# Minibinder design against a lasso peptide biosynthesis B2 protein

The target is the lasso peptide biosynthesis B2 protein from Sphingomonas.

Target sequence: MAWPAGGGQSGRVARRLLSRFAAVTPERRRLLAEAAAALVAAWLLIRVRPFLKTLAFGQPAAGHDDGVAPRHLASAVVSAAGKLPWPMVCFPQGLALQRMLRRRGHDARLHYGIARPGEGPLKAHVWVSLDGETLVGGETAAEFREVARYP

Starting minibinder: MSVEELAKKYLEKYNGDEEDADEDFYFLRFIKEELREIAKEKGIKNKEEFLKELEKLFGDYAEDVYKIYEGFQ

Predicted complex (target, then binder):
Amino acid sequence: MAWPAGGGQSGRVARRLLSRFAAVTPERRRLLAEAAAALVAAWLLIRVRPFLKTLAFGQPAAGHDDGVAPRHLASAVVSAAGKLPWPMVCFPQGLALQRMLRRRGHDARLHYGIARPGEGPLKAHVWVSLDGETLVGGETAAEFREVARYP
Amino acid sequence: MSVEELAKKYLEKYNGDEEDADEDFYFLRFIKEELREIAKEKGIKNKEEFLKELEKLFGDYAEDVYKIYEGFQ
């Protein structure tokens, strides 16, 4: 049960195995499950409830803070969104991340903006920030005029 | 006109770009509901007052936003 003897091939295999273990840790699995559940719930609520009432999903009462870094929560949401069979665009992702952050006591803000790219119709974008840092949706946020913030 | 009908017209303008269909649906719902709330809270009585309030939020987009909202009336 000793480690394989050192070598180029052995080092590459070990690095791949370590990467897979990091990706499948029990803690990461729980985050991915939480993110997937929040994404599906947000996706359903947006479709069946008035828009303004769905915002409450992102603003729950604070609960237990498990110490997970906010960037790891954002990574889990983005990763889970890519694995779901429905397109999870920016609004469900924003609500899900805001919910996960605020349940842990972080004062995350959801931002809603509009712009007119090119000569097309108006478009909207959602992004989430915490303490002045944009955690999801930040790549194009500067191109949008912020028209609402929750809270 | 319903949110679903407006969303369909927006989708037709993009030549059926289905990946943006959910974003347009969410945006149209935002316009419908937020503008109604603004009009109620501010006691807006006419179009001129409404456009002035919309300019505070939407800037140069205010007339475009108003036309979308007007389509729901």

All structures and outcomes here are computed predictions, and none has been tested experimentally.

## Step 1: F27M

Binder F27, on helix 2, rests against target I114, L122 and A124. Against the starting design, the F27M variant is predicted to bind more weakly.

M27 keeps L122 and A124 and gains a hydrogen bond from its backbone to target Y112, but loses I114. The flexible methionine may fill this hydrophobic patch less well than a ring does here. The starting design remains the running best.

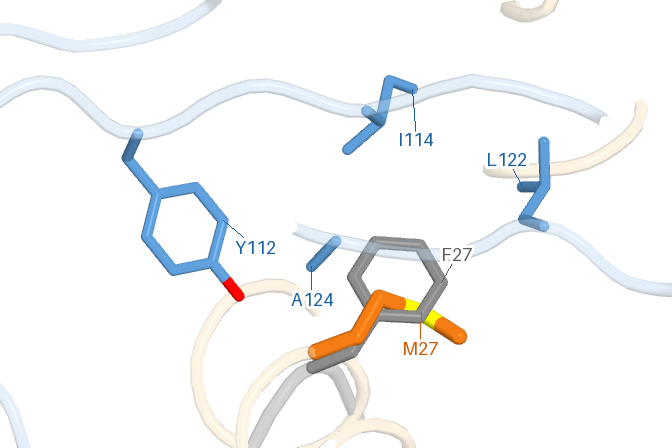
F27M beside target Y112, I114, L122 and A124, with the old side chain in gray, the new one in orange and target residues in blue. These views use one predicted model apiece and draw its polar contacts as dashes; the text goes by what most predictions agree on, which may be fewer bonds.

## Step 2: Y26E and R29Y

Binder Y26 lies against target I46, V89, F91 and P92 and hydrogen-bonds to R47. Binder R29 bonds to the backbone of target I46 and R49 and touches P50 and F51. With Y26E and R29Y, the binder is expected to bind far less readily.

The variant has no reliable placement on the target. Glutamate would put charge into a hydrophobic site, and tyrosine is a poor mimic of arginine's hydrogen bonding, so either could be responsible. Both are dropped.

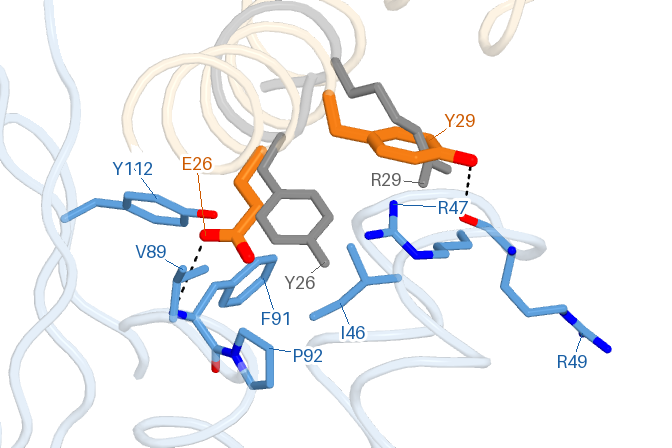
Y26E and R29Y with target I46, R47, R49, V89, F91, P92 and Y112.

## Step 3: Y14F and F58E

Binder Y14, on helix 1, touches target P121, while F58, on helix 3, covers target strand residues I114 and V147. Predicted affinity for the Y14F/F58E variant falls sharply.

Its binding position is uncertain. Y14F only removes a hydroxyl, so a carboxylate facing isoleucine and valine is the likelier problem, though neither mutation is tested alone. Neither is kept.

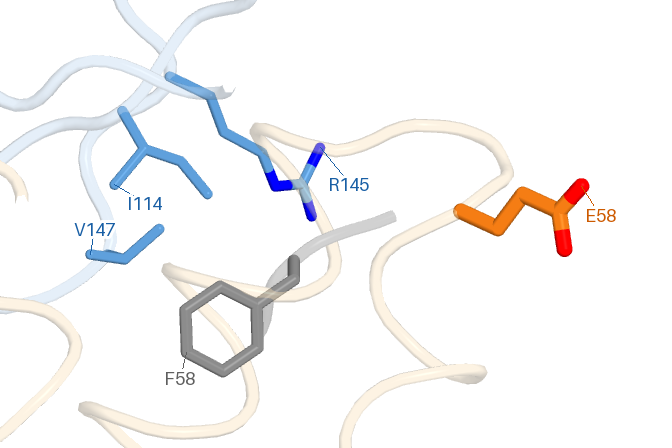
F58E with target I114, R145 and V147, the variant overlaid on the earlier design's pose.

## Step 4: E23N

Binder E23, on helix 2, touches V89 in a target loop. Adding E23N should make binding tighter.

N23 gives up V89 and hydrogen-bonds to the backbone of target A124. A short, neutral amide can both donate and accept hydrogen bonds, which probably suits this strand better than a charged glutamate. The E23N variant becomes the running best.

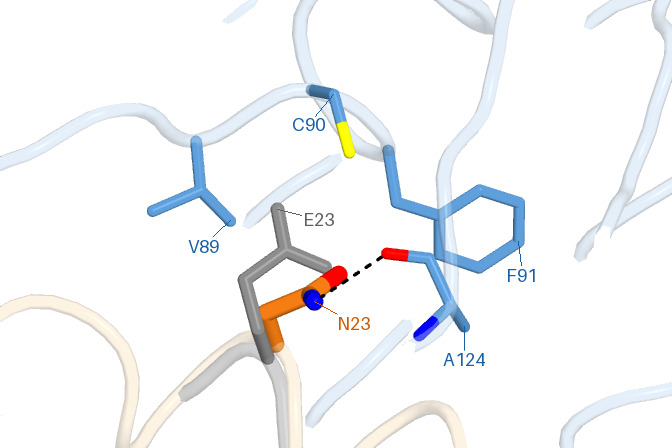
E23N with target V89, C90, F91 and A124.

## Step 5: F27M

F27M is now tried alongside N23, with binder F27 still touching target I114, L122 and A124. Compared with the running best, the variant is predicted to bind much more weakly.

M27 again loses I114 and bonds through its backbone to target Y112, this time also touching K123. Binder N23 loses its bond to target A124, and binder E33 its packing against target L52. Disturbing the newly gained N23 bond may explain the larger penalty. F27 stays.

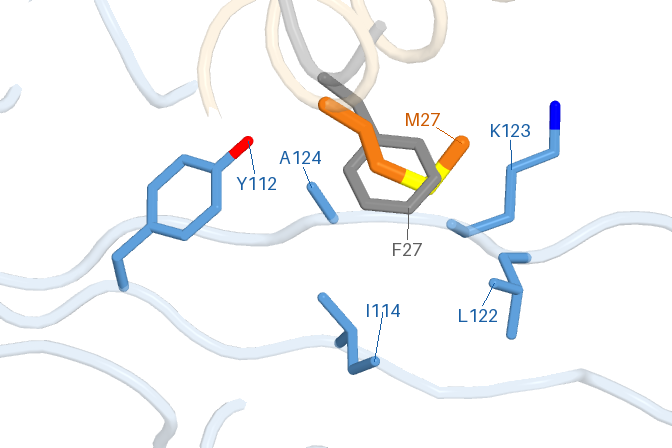
F27M with target Y112, I114, L122, K123 and A124.

## Step 6: R29W, Y61F and D64F

Binder R29 bonds to the backbone of target I46 and R49. On helix 4, Y61 touches target I114, A115, L122 and R145, and D64 forms a salt bridge with R116 and touches L122. Carrying R29W, Y61F and D64F, the binder is predicted to engage the target far less readily.

No dependable complex emerges. Replacing two charged residues with bulky rings plausibly sacrifices their polar bonds, but the blame cannot be divided. All three are discarded.

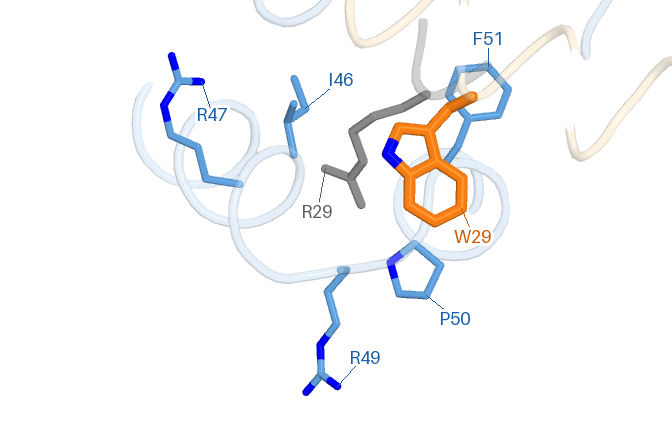
R29W with target I46, R47, R49, P50 and F51.

## Step 7: R29K, K56F and L57H

Binder R29 holds the target backbone at I46 and R49. On helix 3, K56 grazes target R145, while L57 bonds to R145 through its backbone and touches V147. Predicted affinity for the R29K/K56F/L57H variant drops steeply.

K29 preserves the arginine's contacts, and the backbones of F56 and H57 both bond to R145. However, H57 loses V147, and binder E33 loses its hold on target L52. Those losses may matter, though no single mutation can be blamed. The running best is unchanged.

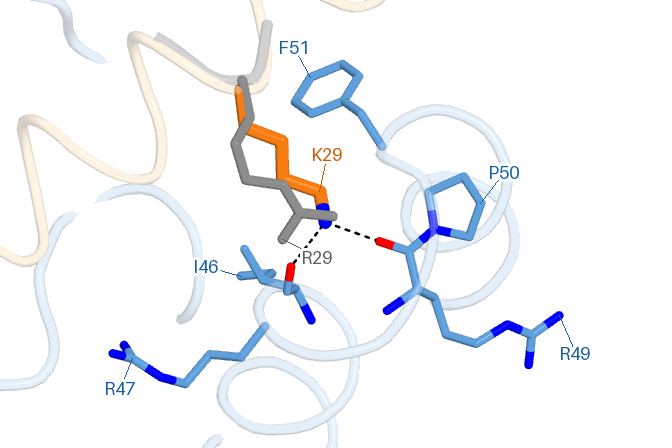
R29K with target I46, R47, R49, P50 and F51.

## Step 8: F27M and E33D

Binder F27 contacts target I114, L122 and A124. Binder E33 lies along target P50, F51 and L52, bonding to the backbone of the latter two. Adding F27M and E33D should make binding much weaker.

The variant cannot be placed with confidence. Aspartate may be too short to reach the target backbone, but F27M alone is already costly in this background, so the effect of E33D is unresolved. Neither is kept.

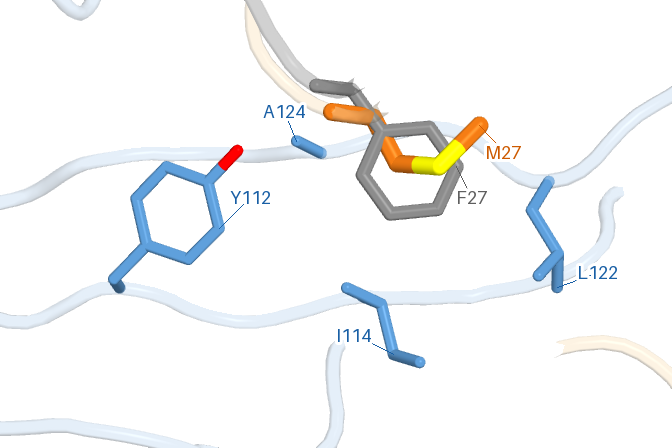
F27M with target Y112, I114, L122 and A124.

## Step 9: D24N

Binder D24, on helix 2, forms a salt bridge with target K123. Next to the running best, the D24N variant is modelled as binding more weakly.

N24 only brushes target L122, and binder N23 loses its bond to target A124. Asparagine is about the same size as aspartate, so the missing charge is the likely cause. D24 stays.

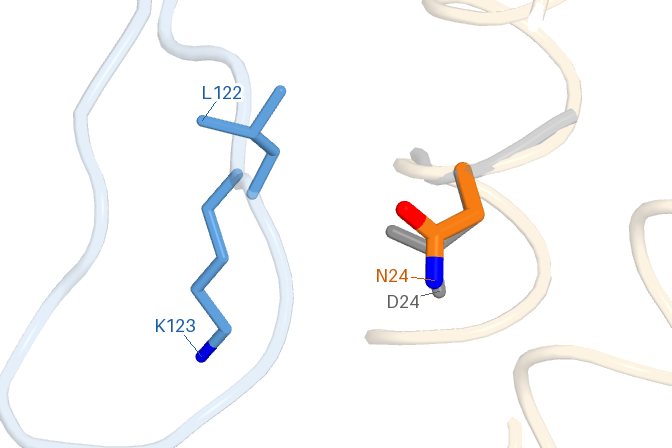
D24N with target L122 and K123.

## Step 10: R29K and L35A

Binder R29 bonds to the backbone of target I46 and R49 and touches P50 and F51. L35, further along helix 2, has no lasting contact with the target. With R29K and L35A, the binder is expected to bind more readily.

K29 keeps both backbone bonds and adds one to R47, while losing P50. Its ammonium group may fit well among these carbonyls. A35 remains out of contact but could act through the binder's fold, so neither mutation gets sole credit. Both enter the running best.

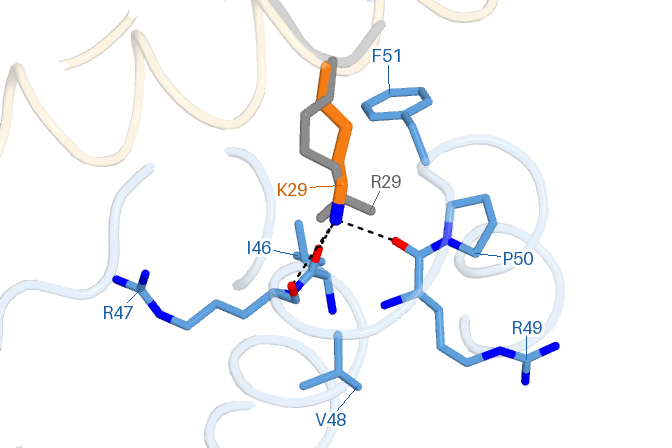
R29K with target I46, R47, V48, R49, P50 and F51.

## Step 11: G16L

Binder G16 sits in the loop before helix 2, with no consistent target contact. Predicted affinity for the G16L variant goes down.

L16 makes only glancing contact with target P121 and K123. In this background, that may not repay the loss of glycine's backbone freedom. The mutation is set aside.

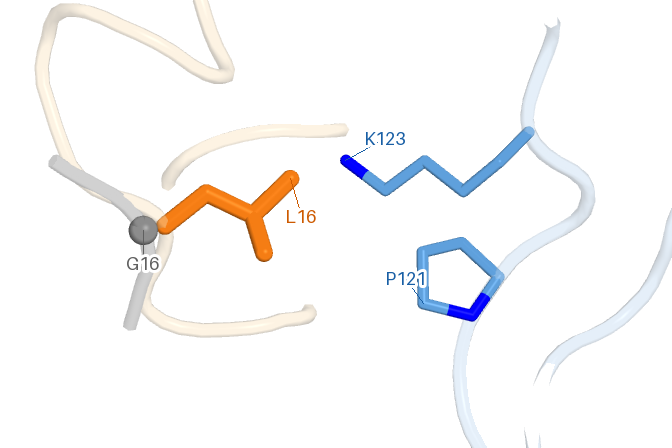
G16L with target P121 and K123.

## Step 12: K45T

Binder K45 lies in a loop and makes no steady contact with the target. Adding K45T should make binding far weaker.

T45 is also away from the target, and the only changes are added contacts, from binder E19 to target V89 and binder K29 to target P50. The contacts do not explain this result. K45 stays.

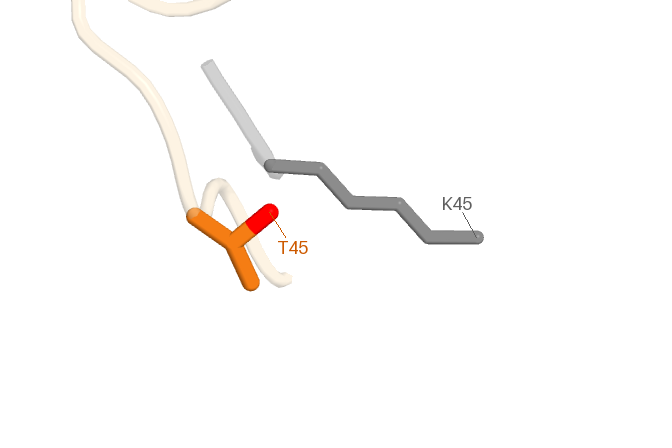
K45T, with no target residue near enough to be drawn.

## Step 13: D64N

Binder D64 pairs with target R116 and touches L122. Relative to the running best, the D64N variant is predicted to bind more weakly.

N64 keeps L122 but loses the salt bridge. Binder Y61 now touches R116, apparently without compensating. As at position 24, the negative charge seems to matter, and D64 is retained.

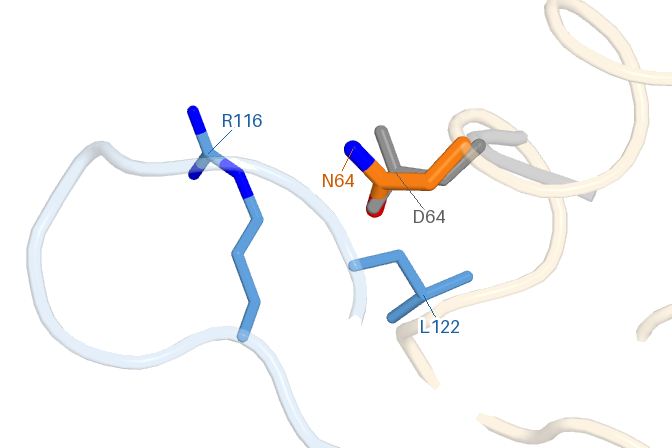
D64N with target R116 and L122.

## Step 14: E19V and Y61P

Binder E19, early in helix 2, touches target P87, and binder Y61 spans target I114, A115, L122 and R145. Given E19V and Y61P, the binder is predicted to bind far less readily.

No trustworthy binding mode appears. Proline removes the ring and could distort helix 4, making it the stronger suspect, although E19V may contribute. Both are dropped.

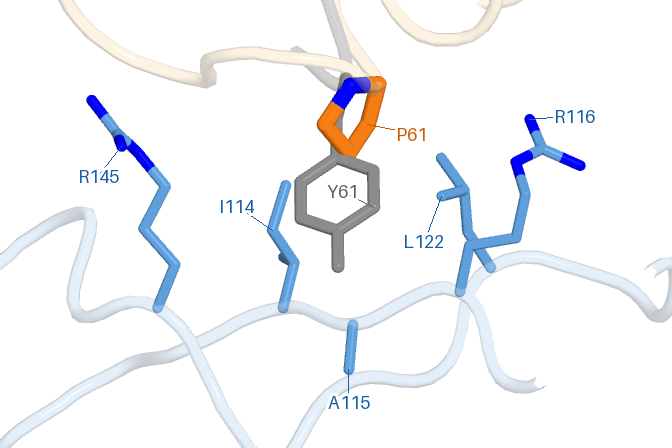
Y61P with target I114, A115, R116, L122 and R145.

## Step 15: E19D and Y61H

The same binder positions change: E19, beside target P87, and Y61, over target I114, A115, L122 and R145. Predicted affinity for the E19D/Y61H variant stays about the same.

D19 keeps P87, and H61 keeps everything but R145. Binder D22 gains a hydrogen bond to target W43. A smaller ring seems able to do most of the tyrosine's work, at least alongside D19. The running best stands.

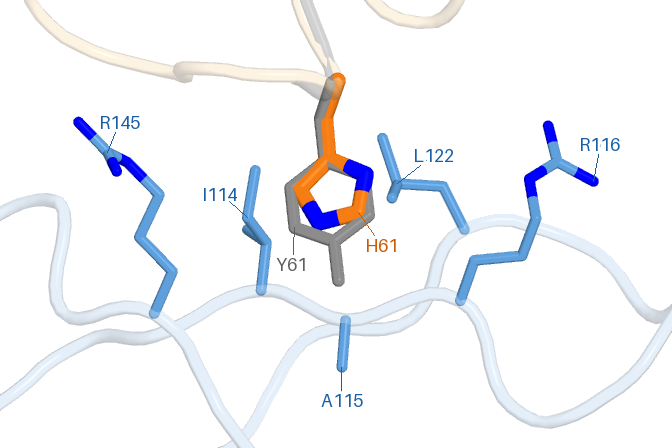
Y61H with target I114, A115, R116, L122 and R145.

## Step 16: F30K and F58Q

Binder F30 nestles among target F51, Y112, V147 and A148, and binder F58 covers target I114 and V147. Adding F30K and F58Q should weaken binding greatly.

The variant finds no well-defined position on the target. Both mutations put polar groups on a largely hydrophobic surface, probably forfeiting packing and burying groups that prefer water. Their separate effects are unknown, and neither is kept.

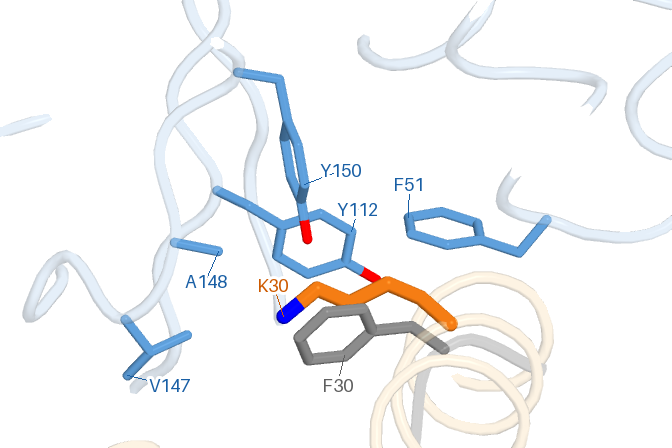
F30K with target F51, Y112, V147, A148 and Y150.

## Step 17: G16L, F27M and L57T

Binder G16 has no steady target contact, and F27 touches target I114, L122 and A124. Binder L57 touches target V147 and bonds through its backbone to R145. Against the running best, the G16L/F27M/L57T variant is predicted to bind more tightly.

L16 now sits against target P121. M27 loses I114, touches L122, K123 and A124, and bonds through its backbone to Y112, while binder N23 keeps its A124 bond, unlike in step 5. T57 preserves the leucine's contacts.

G16L and F27M each weaken predicted binding when tried alone, and L57T is never isolated. The gain may come from T57 or from the combination, and the contacts do not settle which. All three are carried forward.

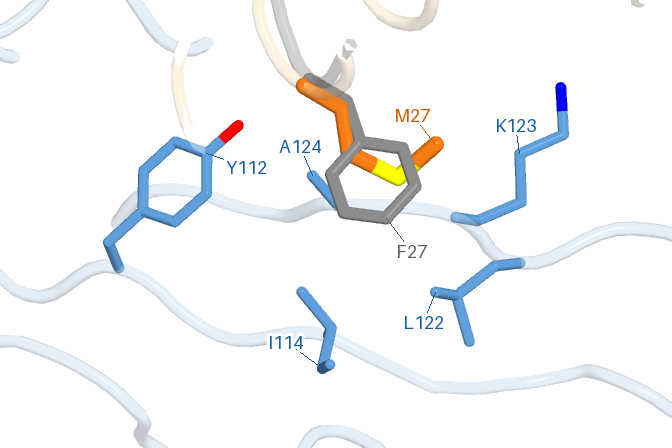
F27M with target Y112, I114, L122, K123 and A124.

## The best design

The design from step 17 is the overall best, carrying G16L, E23N, F27M, R29K, L35A and L57T. It is predicted to bind far better than the starting design, with a confidently modelled interface.

Final sequence: MSVEELAKKYLEKYNLDEEDADNDFYMLKFIKEEAREIAKEKGIKNKEEFLKELEKTFGDYAEDVYKIYEGFQ

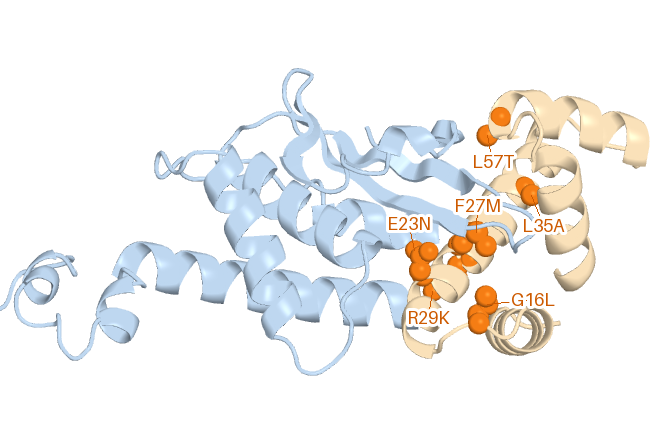
The final complex, with the target in pale blue, the binder in pale orange and side chains that differ from the start as orange spheres.

## What this target wants

The predictions favor a hydrophobic center: binder Y26 against target I46, V89, F91 and P92, with binder F30 and F58 over the surface that includes target Y112, I114 and V147. Position 61 appears to suit a ring, tyrosine or histidine. Position 27 takes a large hydrophobic side chain against target L122 and A124, with methionine favored only in the final combination. Binder Y10, Y14 and L16 gather around target P121.

Around this center, the predictions favor acids at binder 24 and 64, facing target K123 and R116. Binder D20 and D22 also form salt bridges, though neither is varied. The target's backbone offers further anchors: A124 for binder N23, I46 and R49 for a basic residue at 29, and F51 and L52 for binder E33.

The predictions argue against neutralizing D24 or D64, and against K45T despite its distance from the target. On weaker evidence from combined mutations, they also disfavor polar replacements at 26, 30 and 58, aromatics at 29, a shorter acid at 33 and proline at 61.